Q: The target is the PTS EIIA type-1 domain of the glucose-specific PTS system EIICBA component from Staphylococcus aureus.

Target sequence: DQVFSEKMMGDGIAIKPSQGEVRAPFNGKIQMIFPTKHAIGLVSDSGLELLIHIGLDTVKLNGEGFTLHVEEGQEVKQGDLLINFDLDYIRNHAKSDITPIIVTQ

Starting minibinder: DDSGLFLLFAFWRNRATGKVNVIIEALGDEDNPEDNFQMHVEAPEDDPLLKELLKEFRKARKKSKRAALKVAKKYAKKFAQ

Backbone model:
């Protein structure tokens, strides 16, 4: 009943979000959501795996400031809202709002 | 025993800067708050301490999540110095 995430290796970028929304970048399925809601893994219909890690040190927020709109295993379409987060809260309580987006295969 | 432990390991190269980033996070259950852990390191690709962390973390992870967490805690102290 606990989700394990490992071997998230790959090339990626980091963005500074302008809004508190994470939307699906492609059609696919939700592969994993970390219990504190700050990290979400997806797999596209073609098998591309992506990890979105919202902010830095945001695991310490213990879910505060994050609202899920999806669940693990759910099929999604490009543009679907996945997570809302309180950008001001993250900027004030976490190390950074920089958000790594990592292609893992 | 890895029961109740979530472990996240993310490693990437920032294409704009060429620097490497590593995030290691662990979340224990309510009874084991000492398992909660977070680190983030950004360093040049050839940083020897970062290379050592990655090598040792991957080796320990093959054994167990808790072994890998012990490695992560060790290197977090080294990077803090």

A: Every structure and change in binding described here is predicted rather than measured.

Q: What does W12G+K65W do to the binder?

A: It is predicted to impair binding. Binder W12 originally rests against target G12, P100 and I102, while binder K65 has no lasting contact. The mutant cannot be placed reliably. Losing the large ring is the likelier cause, though the two replacements come together.

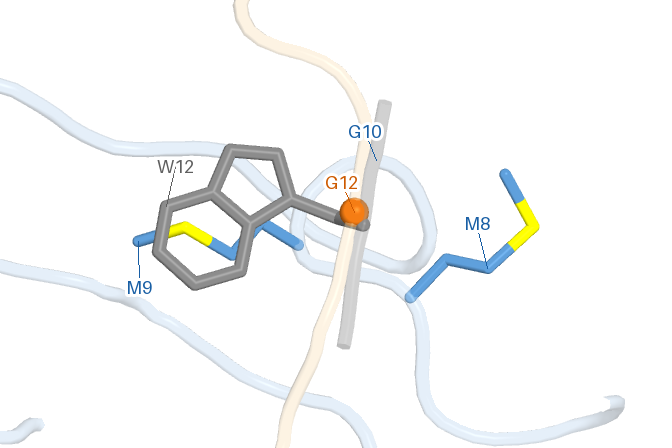
W12G near target M8, M9 and G10, with the old binder overlaid on the new pose, the old side chain gray, the new residue orange and target residues blue. The close-ups each come from a single predicted structure, whose polar contacts are dashed; a bond that most other predictions lack is treated as absent in the text.

Q: And W12I alone?

A: This also comes out behind in the prediction, with no dependable pose. Isoleucine is hydrophobic too, so the surface around target P100 and I102 probably needs tryptophan's breadth.

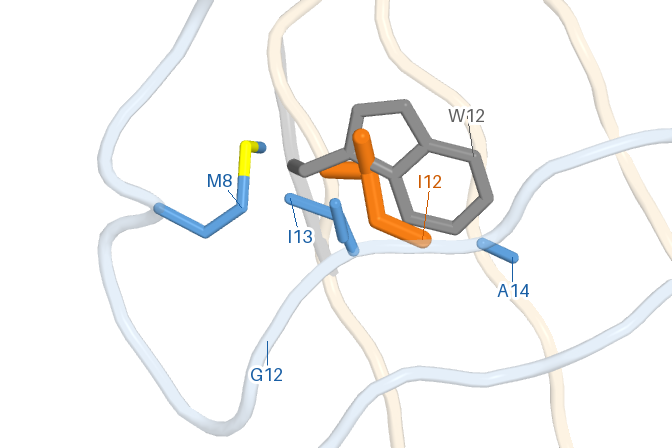
W12I near target M8, G12, I13 and A14, with the old binder overlaid on the new pose.

Q: How does G4Q+L5Y+Q38K fare?

A: It is predicted to be tolerated, without gain. Binder Q4 and Y5 pick up contacts with target D1 and Q2, respectively. Binder K38 trades a hydrogen bond to target D57 for a salt bridge and reaches target K60. Contacts lost by binder W12, E25 and L27 may offset this. The starting design remains the incumbent.

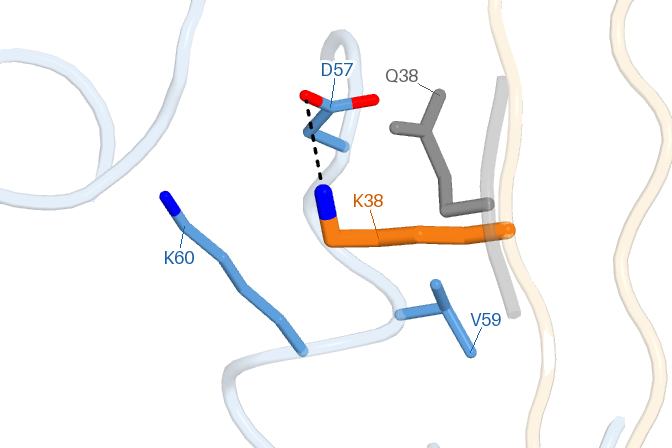
Q38K beside target D57, V59 and K60.

Q: What about F11A, in the first strand?

A: That is predicted to improve binding, and becomes the incumbent. Alanine still touches target M9 and keeps the backbone hydrogen bond to target G10, though the one to M8 goes. Binder V20 now meets target M9, suggesting that removing the ring lets the surfaces fit together better.

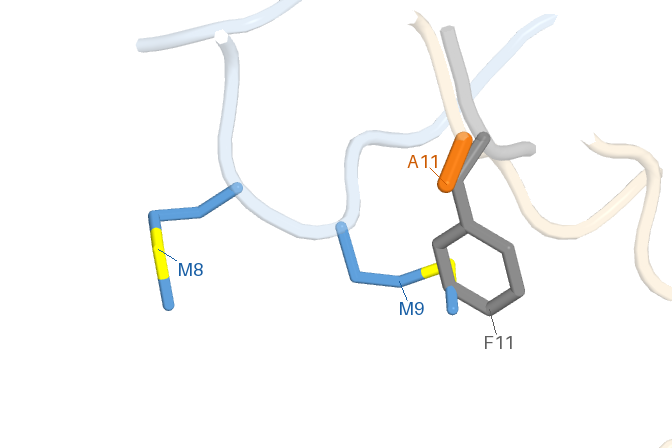
F11A beside target M8 and M9.

Q: What happens with E25Y, in the second strand?

A: It is expected to hurt binding severely. Binder E25 hydrogen-bonds to target H38 and H53 and lies against V59; with tyrosine, no reliable pose emerges. A bulky, neutral ring presumably cannot engage both histidines as the carboxylate does.

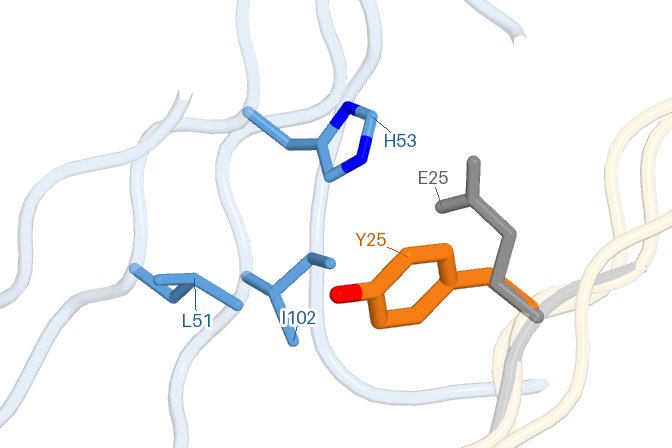
E25Y near target L51, H53 and I102, with the old binder overlaid on the new pose.

Q: And N14D?

A: It comes out slightly ahead in the prediction and is carried forward. Both residues merely graze target G12 from the first strand, so the contacts do not explain the gain.

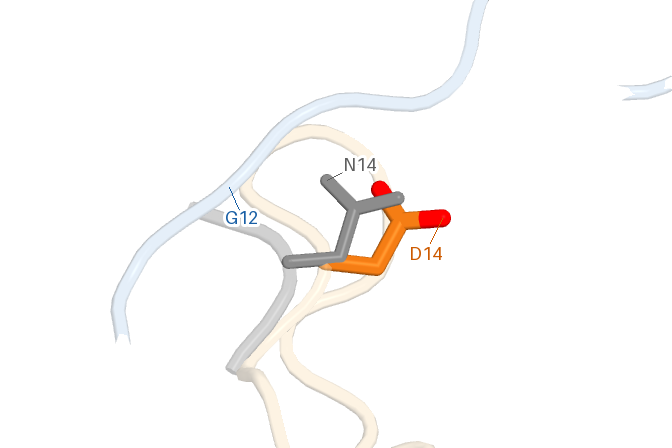
N14D beside target G12.

Q: What does F9M+A11V+R13V do to that strand?

A: The combination is predicted to be damaging. Binder M9 gains contacts with target M8 and M9, but binder position 11 leaves target M9, and position 13 loses its backbone hydrogen bond to target G10. The binder shifts, and its W12 parts from target D11, G12 and I102. That displacement may be the cost, but no single replacement can be blamed.

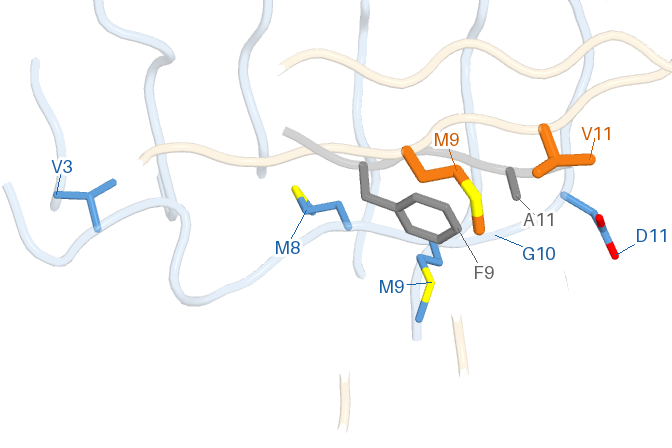
A11V and F9M with target V3, M8, M9, G10 and D11.

Q: How about A11N+E25S+H40S?

A: This mutant falls far behind in the prediction, and its placement is uncertain. In the incumbent, A11 meets target M9 and G10, E25 bonds to target H38 and H53, and H40 only brushes target L56 and K95. Given E25Y, losing the glutamate is a plausible cause, although it is not isolated here.

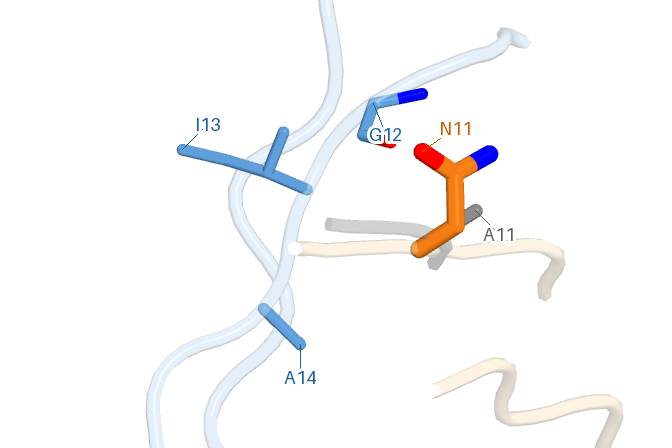
A11N near target G12, I13 and A14, with the old binder overlaid on the new pose.

Q: And F6D+A11P+D47S?

A: It is predicted to improve binding greatly, making it the new incumbent. Binder D6 stays against target F34 and P35 but drops phenylalanine's contact with target Q2. Binder P11 keeps the backbone hydrogen bond to target G10, though not the M9 contact, and loop position 47 has no steady contact either way. Binder W12 gains target G10, and binder H40 settles against target L56. Proline may stiffen the strand in a suitable shape, but the credit belongs to the set.

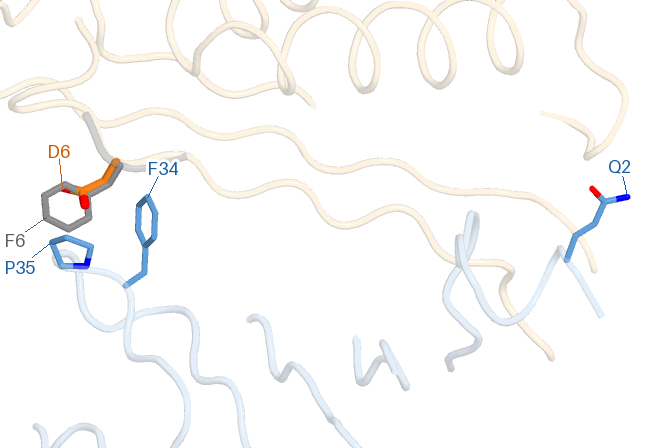
F6D beside target Q2, F34 and P35.

Q: What does L7V change?

A: Predicted binding is about the same, so the incumbent stays. Leucine skims target F34, and valine only skims target D1, V3 and F34. This first-strand side chain appears peripheral.

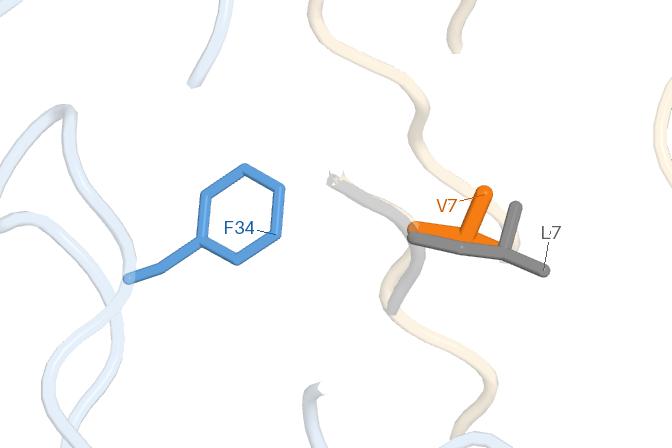
L7V beside target F34.

Q: What about Q38Y, in the third strand?

A: Tyrosine there is expected to hurt. Glutamine hydrogen-bonds to target D57 and lies against D57, V59 and K60. Tyrosine bonds to the backbone of target D57 and loses K60. Since flexible lysine is tolerated in an earlier combination, the rigid ring may be an awkward fit.

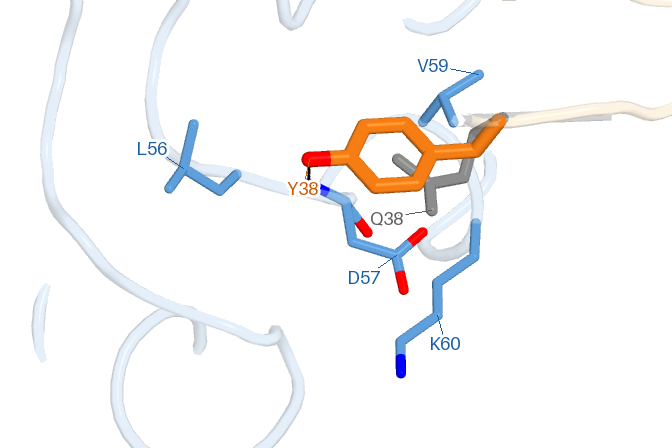
Q38Y beside target L56, D57, V59 and K60.

Q: And A26G+Q38S?

A: The pair is predicted to be slightly advantageous, and both replacements are kept. Binder S38 retains a hydrogen bond to target D57 while giving up V59 and K60. Binder position 26, in the second strand, has no stable contact before or after. Binder P33 now reaches target N62, and binder N36 bonds to the backbone of target V59. Smaller residues may allow this approach, but their separate effects are unknown.

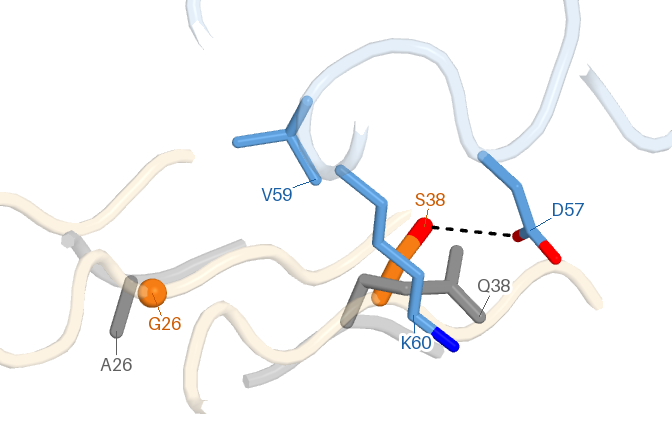
Q38S and A26G with target D57, V59 and K60.

Q: How does the loop replacement A16L fare?

A: It comes out level in the prediction and is not kept. Leucine reaches target I13, where alanine has no steady partner, but binder R58 loses its hold on target M8. The changes may cancel.

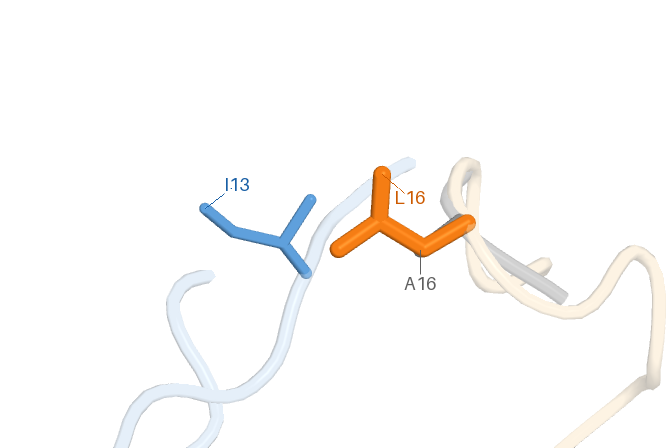
A16L beside target I13.

Q: What about S3K?

A: It is expected to make little difference, and the incumbent stands. Neither residue at this loop position engages the target consistently, which probably explains the indifference to added charge.

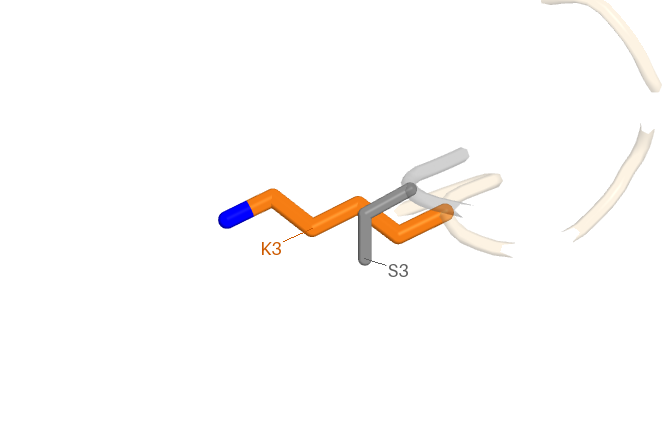
S3K, with no target residue near enough to draw.

Q: And R61N, in the first helix?

A: This is expected to help slightly, and is retained. Arginine just brushes target S5, and asparagine makes no lasting contact. Binder L27 regains target T36, while binder P33 and N36 lose their contacts around target V59 to N62. These shifts offer no clear explanation.

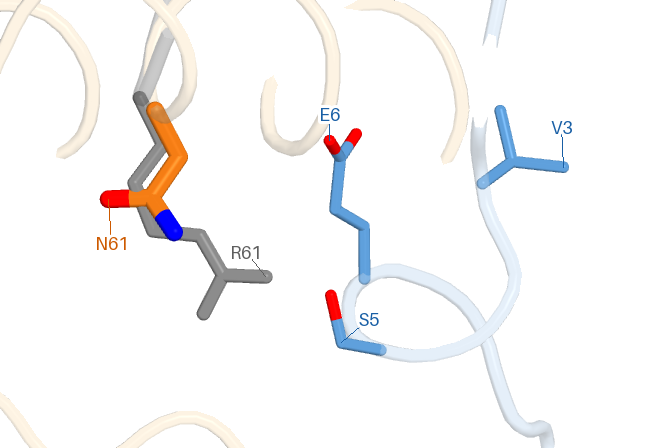
R61N with target V3, S5 and E6.

Q: Which design is best overall?

A: The incumbent, carrying F6D+F11P+N14D+A26G+Q38S+D47S+R61N, comes out far ahead of the start in the prediction, with a confidently modelled interface.

Final sequence: DDSGLDLLFAPWRDRATGKVNVIIEGLGDEDNPEDNFSMHVEAPEDSPLLKELLKEFRKANKKSKRAALKVAKKYAKKFAQ

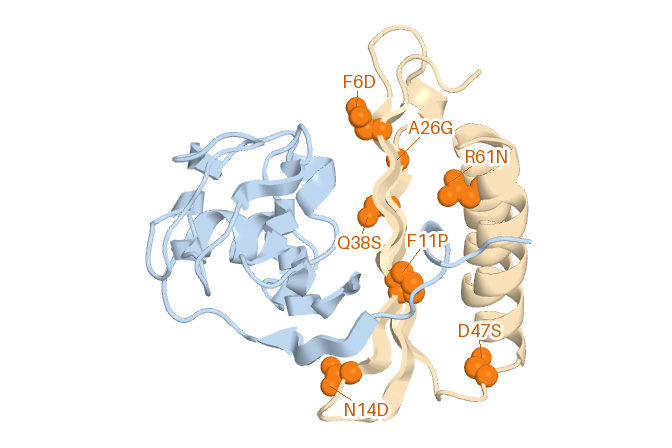
The whole final complex, with the target pale blue, the binder pale orange and side chains that differ from the start as orange spheres.

Q: What does this target want from a binder?

A: The predictions favor a first strand whose backbone pairs with target G10 and G12, carrying a broad aromatic, W12, against target P100 and I102. They also favor a carboxylate, binder E25, bridging target H38 and H53. Around these, hydrophobic binder L8, I23 and L27 cover target F34, P35 and H53, and binder V20 meets target M9.

At binder position 11, alanine is favored over phenylalanine, and proline does best in combination with D6 and S47. At position 38, a polar partner for target D57 suits, and serine appears sufficient.

The predictions argue against shrinking binder W12, replacing E25, putting tyrosine at 38, or rewriting the first strand so that W12 is displaced. Extra contacts at the edges, as from binder positions 4, 5 and 16, bring no clear predicted benefit.